# Minibinder design against a Hyphomicrobiales DUF3617 protein

The target was a DUF3617 family protein from Hyphomicrobiales, and the sequence used may represent just one domain of it.

Target sequence: MRRTTLAIALLTFANLPARAAGDFPLASCKGWNGTVVERDGIDTTHATMRGIVTKADLQEYCERDPGGETKQFGGKLTTAQCVANYLRSEGRATMAAQANCKAGTVSYRYGDRQAAKTRFPLGPDGDTSCASGNPPMIEQFKMLCPAAAKRLKVE

The site centred on the target's loop from Leu122 to Gly133 and the strand from Arg113 to Thr118. Around these lay the stretch from Leu26 to Trp32 and helical residues including Tyr61, Tyr86, Glu90 and Asn134.

The starting minibinder, 90 residues long, was: MKSKNDPESYDIKLLSQKDGVYDFEVKAKFPKKEKTYKATYDDKNQKLKLVQTKVNGKPSEQETEYTGPHPPGEAGQKIEDEVKKLKKKE

Predicted complex (target, then binder):
Amino acid sequence: MRRTTLAIALLTFANLPARAAGDFPLASCKGWNGTVVERDGIDTTHATMRGIVTKADLQEYCERDPGGETKQFGGKLTTAQCVANYLRSEGRATMAAQANCKAGTVSYRYGDRQAAKTRFPLGPDGDTSCASGNPPMIEQFKMLCPAAAKRLKVE
Amino acid sequence: MKSKNDPESYDIKLLSQKDGVYDFEVKAKFPKKEKTYKATYDDKNQKLKLVQTKVNGKPSEQETEYTGPHPPGEAGQKIEDEVKKLKKKE
């Protein structure tokens, strides 16, 4: 069969949903991100997204290994052991973020115990540094409120 | 990976301690700037409120509040570590 048939097949594959939800931002310079599984109300007063921890998220974390837990970085674990350990402790974690794009607010939770919130704009000397908890919320706000983030000049 | 947004060091100063509530001043020192925070850590409820109060000595305000044992920012993590040290000394 002809090269024309292959070209049509390539276009068909190019139209497959690359709907792998993007990263759910959680890391402030270290740690892992989640994976978004649902978004709703983008650029409204009630924008939301929900996420989960996947094996791929933990694989990426363990390969980067910012904590030095694996043999590649001087630790004792193989990468696979790192992933298995974090799957056991974090693999059931869920997360959610919500924003009011008009008010410039965002909040999120990770699992049952961690929650944070902030308001944009951060002000002239807004703290985008690793010292704060703002980096993941900056990215969450940009995802939930892209028009407002552009208007407010959020990173 | 370290960047210019990564503090080189932290200076943590206990301001008061009462009934499991700790108040700190935290200075995060970067290559070309210093940021000062006031923090209130409630150990009983595992709640941290962190407010940036100064940038290079000039007043500034940015509030972040979280609950839980794993603060998302490095300043919060350092505060949690300092509380653990203080508890061991009693």

All structures and outcomes here were computed rather than measured, and real binding may differ. In each trial, a script made swaps in the template, meaning the best design so far.

## Trial 1: Ala28 to Tyr, Tyr37 to Gln, Glu61 to Arg

The variant with Ala28 to Tyr, Tyr37 to Gln and Glu61 to Arg showed far poorer predicted binding and was dropped. In the template, Tyr37 on the third strand hydrogen-bonded to target Asp127 and lay against Ala131, while the other two positions only grazed the target. The variant could not be placed reliably, so the loss of that aromatic ring was just one plausible cause.

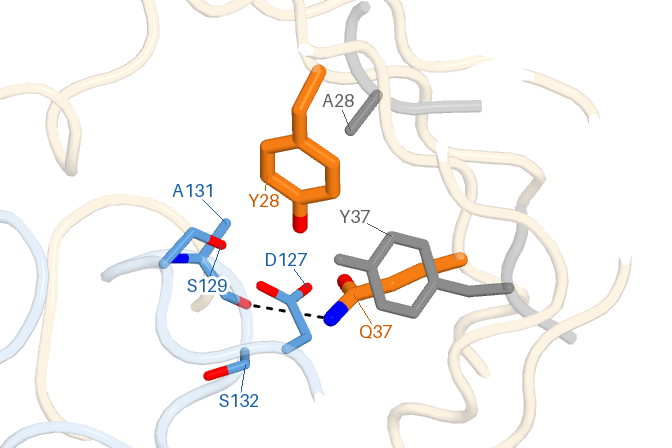
Binder swaps Tyr37 to Gln and Ala28 to Tyr (old side chains gray, new ones orange), with target Asp127, Ser129, Ala131 and Ser132 in blue. These views use one predicted model apiece and draw its polar contacts as dashes; the text counts only contacts that most of the models share.

## Trial 2: Asn5 to Ser, Tyr37 to Met, Glu74 to Phe

Asn5 to Ser, Tyr37 to Met and Glu74 to Phe yielded a much looser predicted binder, and none was kept. Asn5, in a loop, and Glu74, in the helix, had both made backbone hydrogen bonds to target Cys130. Methionine also lacks the hydroxyl that Tyr37 could offer target Asp127. No dependable complex emerged to separate these effects.

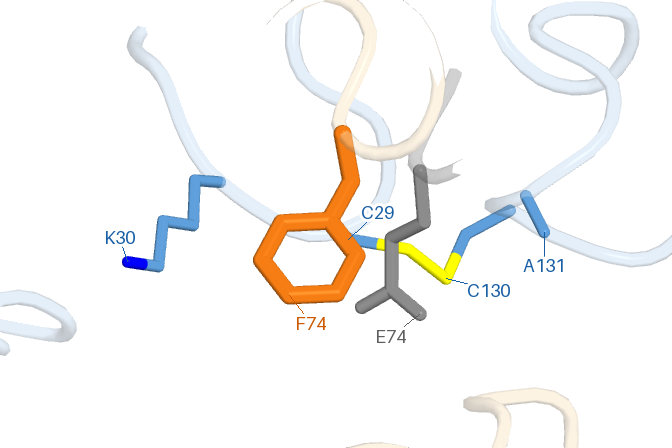
Binder Glu74 to Phe, with target Cys29, Lys30, Cys130 and Ala131.

## Trial 3: Asp6 to Glu, His70 to Arg, Asp81 to Ser

Asp6 to Glu, His70 to Arg and Asp81 to Ser produced tighter predicted binding, and all three entered the template. Both loop positions had made only glancing contact before. The longer Glu6 now rested on target Cys130, and Arg70 reached target Glu90 to form a salt bridge. Position 81, in the helix, had no lasting contact in either form.

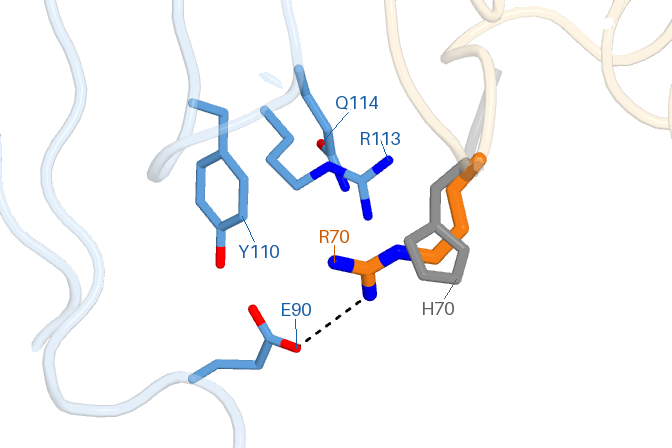
Binder His70 to Arg, with target Glu90, Tyr110, Arg113 and Gln114.

## Trial 4: Arg70 to His, Lys78 to His

Arg70 to His with Lys78 to His left the predicted stability of the complex about unchanged, so the template stayed. His70 gave up the salt bridge to target Glu90, and helix position 78 remained off the interface. Unless the second swap compensated, that bridge was probably not the main source of the previous gain.

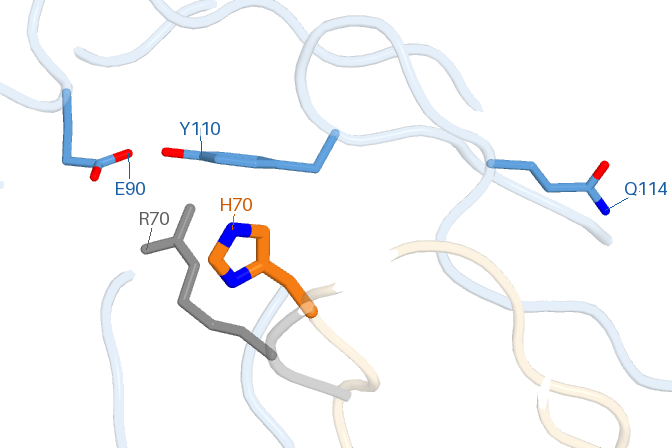
Binder Arg70 to His, with target Glu90, Tyr110 and Gln114.

## Trial 5: Tyr10 to Ala, Val55 to Trp

With Tyr10 to Ala and Val55 to Trp, predicted affinity came out far behind, and the pair was discarded. Tyr10, on the first strand, had covered target Ala131, and Val55, on the fourth, had leaned on Asp125. Removing a ring could leave a gap and adding one could crowd the target loop, but the modelled complex was too uncertain to tell.

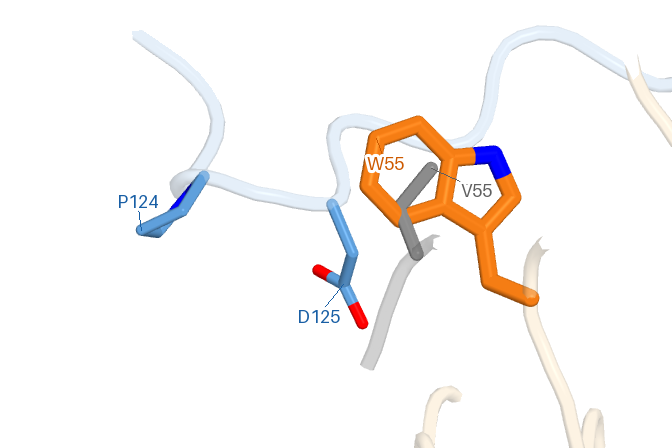
Binder Val55 to Trp, with target Pro124 and Asp125.

## Trial 6: Pro69 to Lys, Glu74 to Gly

For Pro69 to Lys with Glu74 to Gly, the interface was predicted to bind worse, and the template was retained. Pro69 had sat against target Arg113 and Gln114, and Glu74 had bonded through its backbone to Cys130 and Ala131. Both swaps add flexibility, which may have unsettled the binder's loop and helix, though no trustworthy structure supported this.

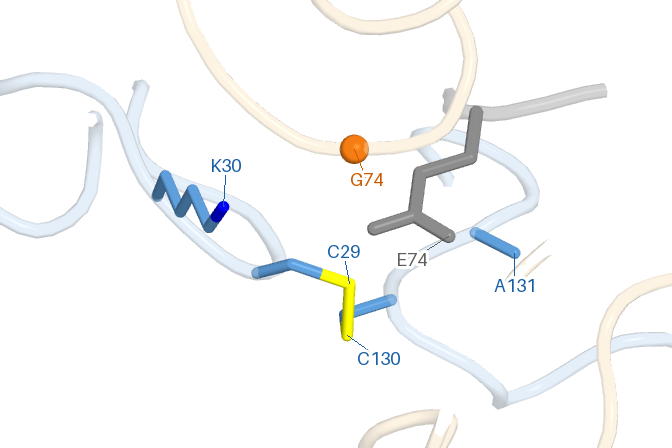
Binder Glu74 to Gly, with target Cys29, Lys30, Cys130 and Ala131.

## Trial 7: Tyr10 to Thr, Pro69 to Leu

The variant with Tyr10 to Thr and Pro69 to Leu showed much poorer predicted binding and was set aside. Threonine has less surface than tyrosine to lay over target Ala131, and leucine lacks the backbone constraint that proline brought beside target Arg113 and Gln114. Either could have mattered, and the binder's position was again unresolved.

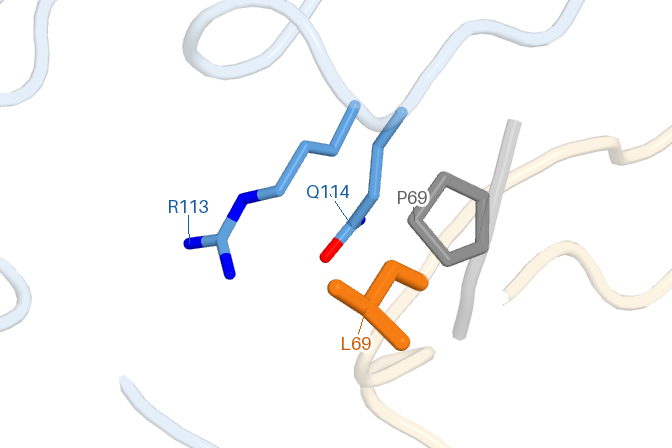
Binder Pro69 to Leu, with target Arg113 and Gln114.

## Trial 8: Ala28 to Ile, Glu74 to Asp

Ala28 to Ile and Glu74 to Asp yielded a looser predicted binder and were not adopted. Position 28, on the second strand, still only brushed target Ala131. Asp74 kept the backbone bond to Ala131 but lost the one to Cys130, touching target Cys29 instead. Binder Asn5 also lost its bond to Cys130, and Tyr37 and Ala75 stopped pressing on Ala131, suggesting a poorer fit around the whole loop.

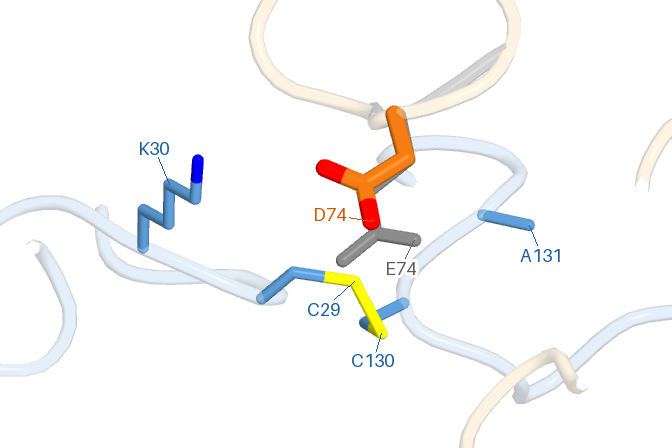
Binder Glu74 to Asp, with target Cys29, Lys30, Cys130 and Ala131.

## Trial 9: Gln46 to Tyr, Gln52 to Asn

Gln46 to Tyr and Gln52 to Asn, both on the fourth strand, produced tighter predicted binding and were carried forward. Tyr46 kept a hydrogen bond to target Arg113 and also lay against it, as aromatic rings often do with arginine, while binder Pro69 left that residue. The shorter Asn52 lost the bond to the target's Asp125 backbone, and binder Arg70 gained contact with target Trp32. Tyr46 seemed the likelier contributor, but was not tested alone.

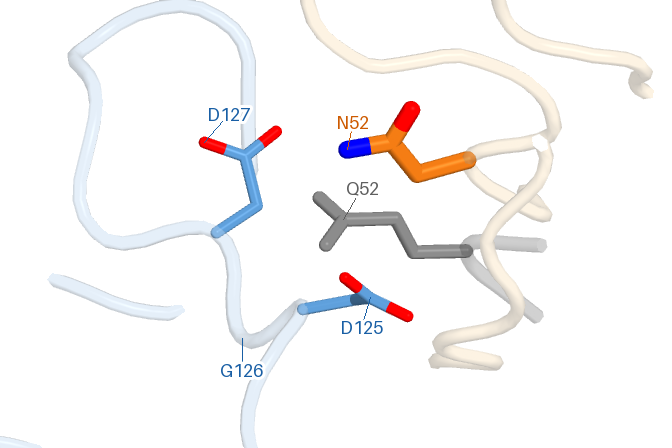
Binder Gln52 to Asn, with target Asp125, Gly126 and Asp127.

## Trial 10: Tyr66 to Lys, Ala75 to Gly

Tyr66 to Lys with Ala75 to Gly was predicted to destabilize the complex severely, and both were rejected. Tyr66, on the fifth strand, had hydrogen-bonded to target Gln114 and covered Ala115 and Ala116, a nonpolar patch ill suited to a charge. Ala75 had bonded to and rested on target Ala131, and glycine tends to weaken helices. The variant had no reliable placement, so these explanations remained tentative.

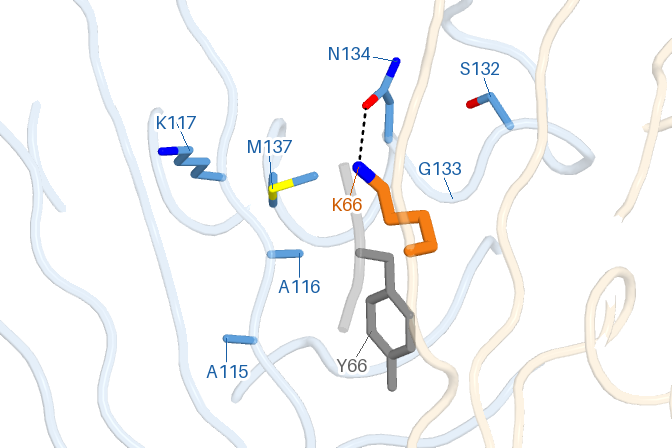
Binder Tyr66 to Lys, with target residues including Ala115, Ala116, Lys117 and Asn134.

## Trial 11: Asn52 to Gln, Glu61 to Tyr

With Asn52 to Gln and Glu61 to Tyr, predicted affinity came out ahead, making this the template. The restored Gln52 again reached the backbone of target Asp125 and lay against Asp127. On the fifth strand, binder Tyr61 made a backbone hydrogen bond to Asp125, which Glu61 had only skimmed. Its neighbours Ser60 and Gln62 gained bonds to Asp125 and the Asp127 backbone, respectively. Removing a negative charge near this acidic loop may have helped.

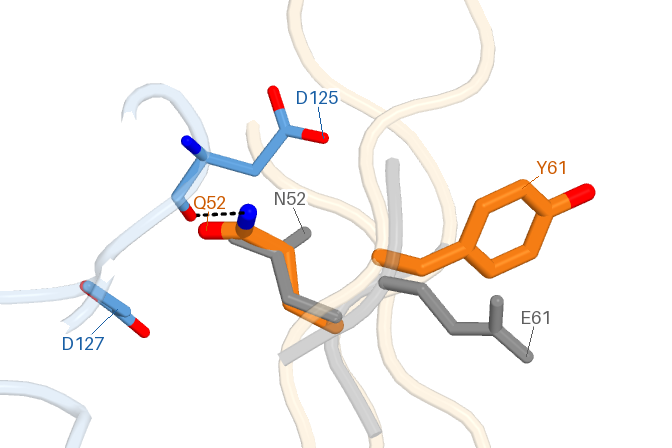
Binder Asn52 to Gln and Glu61 to Tyr, with target Asp125 and Asp127.

## Trial 12: Gln62 to His, Gly73 to Val

For Gln62 to His with Gly73 to Val, the interface was predicted to bind far worse, and the template stood. His62 kept the hydrogen bond to target Asn134 and touched Leu122, but lost the bond to the Asp127 backbone. Val73 pressed on target Ser132, where the loop glycine had fitted lightly. Binder Tyr66 and Pro69 lost contacts with target Gln114, and Pro72 its bond to Ser28, possibly because the added bulk displaced the binder's loop.

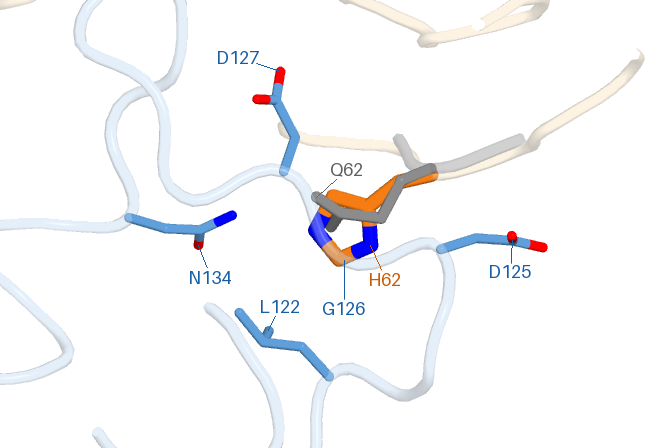
Binder Gln62 to His, with target Leu122, Asp125, Gly126, Asp127 and Asn134.

## Trial 13: Phe30 to Leu, Tyr66 to Gln, Pro69 to Gly

The variant with Phe30 to Leu, Tyr66 to Gln and Pro69 to Gly showed far poorer predicted binding and was abandoned. Each swap replaced a ring, and each contact faded: position 30 with target Ser129, 66 with Gln114 through Ala116, and 69 with Gln114. Binder Glu74 also lost its backbone bond to target Ala131. The smaller side chains probably filled the interface less well.

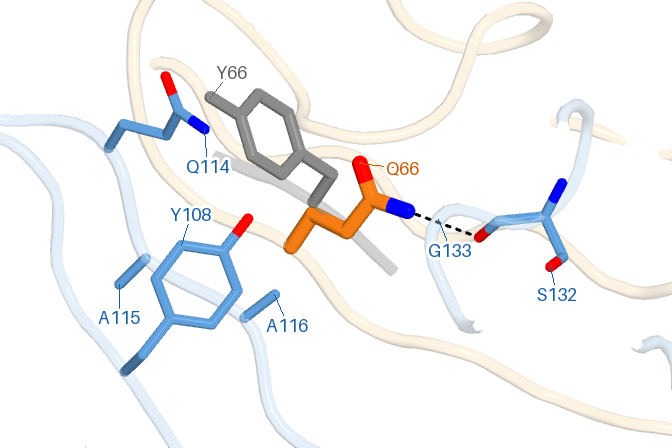
Binder Tyr66 to Gln, with target residues including Gln114, Ala115, Ala116 and Gly133.

## Trial 14: Pro7 to Met, Gly76 to Trp

Pro7 to Met and Gly76 to Trp yielded a far looser predicted binder and went no further. Loop residue Pro7 and helix residue Gly76 had both skirted target Ala131, and neither replacement made steady contact. Binder Tyr10 came off Ala131 and Pro69 off Gln114, although Tyr37 gained a bond to target Ser129. The damage may have been indirect, through the binder's own shape.

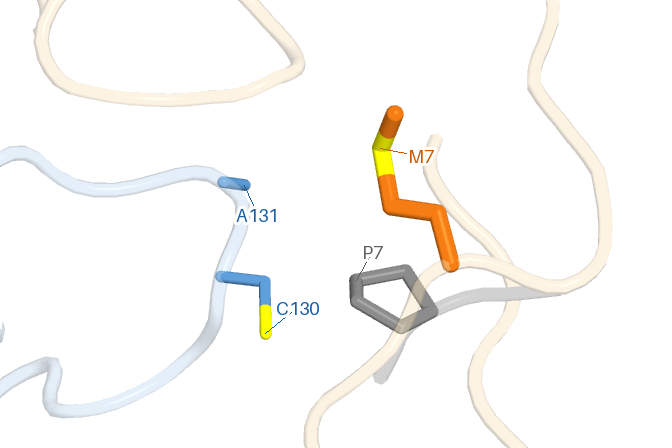
Binder Pro7 to Met, with target Cys130 and Ala131.

## Trial 15: Ser60 to Arg, Gln62 to Tyr

Ser60 to Arg and Gln62 to Tyr produced tighter predicted binding, and both joined the template. Where serine had hydrogen-bonded to target Asp125, Arg60 formed a salt bridge and also bonded to the Pro124 backbone. Tyr62 kept the bond to target Asn134 and spread over Leu122, Asp125, Gly126 and Asp127. Binder Arg70 gained a bond to target Tyr110, while Tyr66 and Pro69 released Gln114. A positive charge and a broad ring appeared to suit the acidic loop.

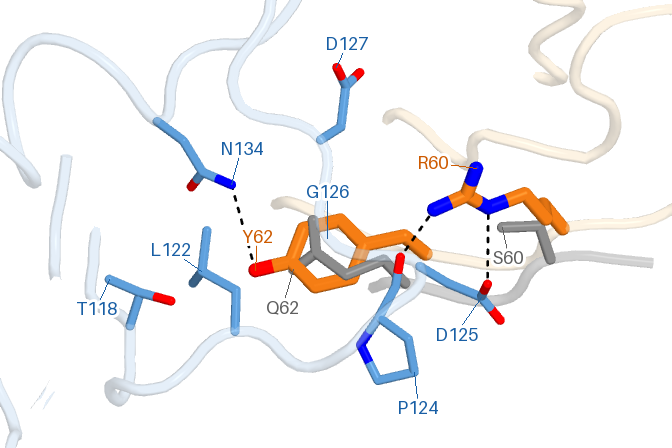
Binder Gln62 to Tyr and Ser60 to Arg, with target residues including Leu122, Pro124, Asp125, Asp127 and Asn134.

## Trial 16: Pro7 to Val, Thr67 to Glu, Gly68 to Glu

Pro7 to Val, Thr67 to Glu and Gly68 to Glu were predicted to destabilize the complex greatly and were left out. Glu67 kept the strand's backbone bond to target Ala115 and added a salt bridge to Arg113, while Val7 and Glu68 made only faint contact. However, the binder shifted, separating its Glu6 from target Cys130, Tyr10 from Ala131 and Tyr62 from Leu122. Those losses presumably outweighed the new charge pair.

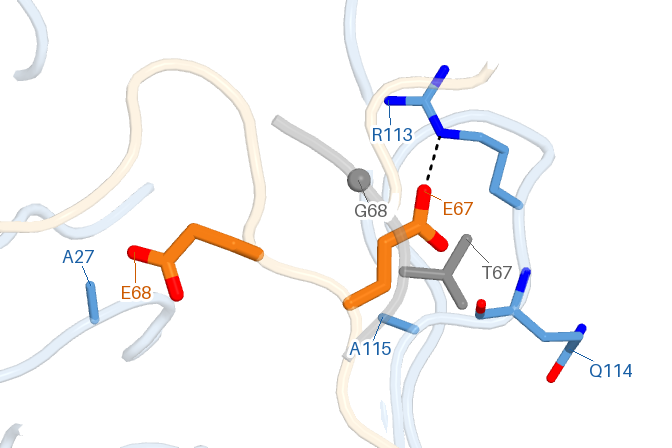
Binder Thr67 to Glu and Gly68 to Glu, with target Ala27, Arg113, Gln114 and Ala115.

## Trial 17: Glu6 to Met, Glu74 to Tyr, Gly76 to Ile

With Glu6 to Met, Glu74 to Tyr and Gly76 to Ile, predicted affinity fell far behind, so the template was unchanged. Met6 touched target Cys29, Lys30 and Cys130 but could not replace the glutamate's salt bridge to Lys30. Tyr74 lost the backbone bonds to Cys130 and Ala131, Ile76 had no steady contact, and binder Arg70 left target Glu90. Added nonpolar bulk seemed a poor exchange for these polar links.

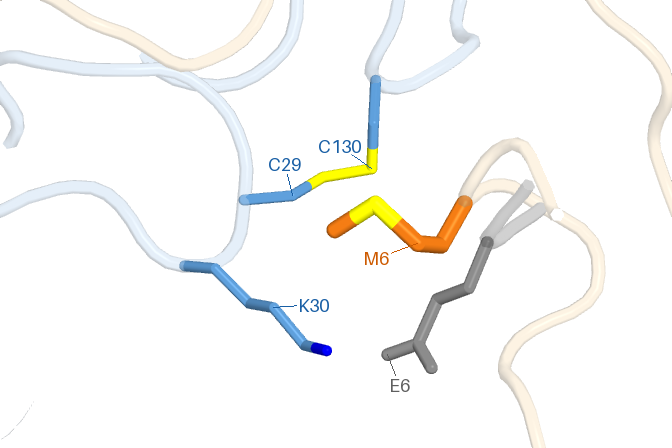
Binder Glu6 to Met, with target Cys29, Lys30 and Cys130.

## Trial 18: Glu6 to Gln, Leu50 to Lys

For Glu6 to Gln with Leu50 to Lys, the interface was predicted to bind much worse, and neither was retained. Gln6 stayed against target Cys130 but, being neutral, lost the salt bridge to Lys30. Lys50, on the fourth strand, brought a charge near target Ala131 and Ser132 without gaining firm contact. Binder Tyr10 left Ala131 and Tyr62 left Leu122, and either swap could have been responsible.

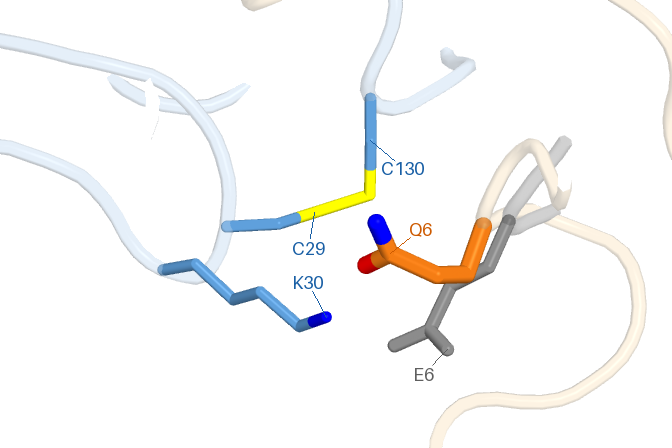
Binder Glu6 to Gln, with target Cys29, Lys30 and Cys130.

## The resulting design

The best design overall came from trial 15, with a confidently modelled interface and far better predicted binding than the start. Its new residues were Glu6, Tyr46, Arg60, Tyr61, Tyr62, Arg70 and Ser81.

Final sequence: MKSKNEPESYDIKLLSQKDGVYDFEVKAKFPKKEKTYKATYDDKNYKLKLVQTKVNGKPRYYETEYTGPRPPGEAGQKIESEVKKLKKKE

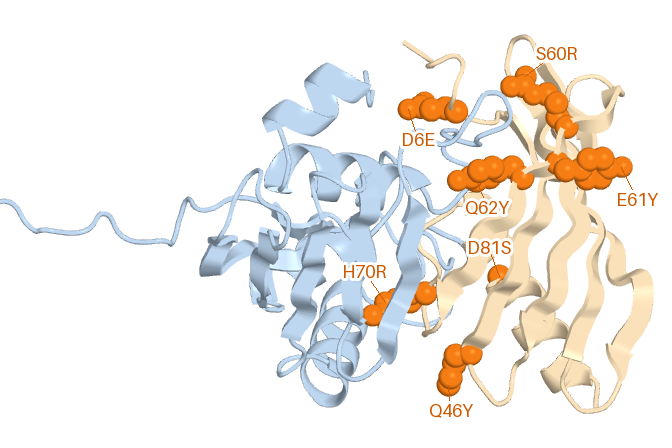
The final complex, with the target pale blue, the binder pale orange and the side chains that differ from the start as orange spheres.

## What the target wants from a binder

Every trial combined swaps, so these preferences were inferences. The predictions favored a close fit around target Ser129 to Ala131, with backbone hydrogen bonds from binder Asn5, Glu74 and Ala75 and aromatic rings at 10, 30 and 37. At the acidic Asp125 and Asp127, they favored positive charges at binder 35 and 60, a glutamine long enough to reach at 52, a neutral residue at 61 and a tyrosine at 62.

Elsewhere, they favored binder Glu6 opposite target Lys30, and Tyr66 and Thr67 along the target strand at Ala115. Binder Arg70 reached target Trp32, Glu90 and Tyr110, although histidine had done about as well in an earlier template. Tyr46 arrived with a gain but was not among the final contacts.

The predictions disfavored variants that removed the binder's interface rings, replaced Pro7, Pro69 or Glu74, neutralized Glu6, put a charge at 50, or enlarged Gly68, Gly73 or Gly76. New contacts generally failed to pay off when the existing fit around the target's long loop was disturbed.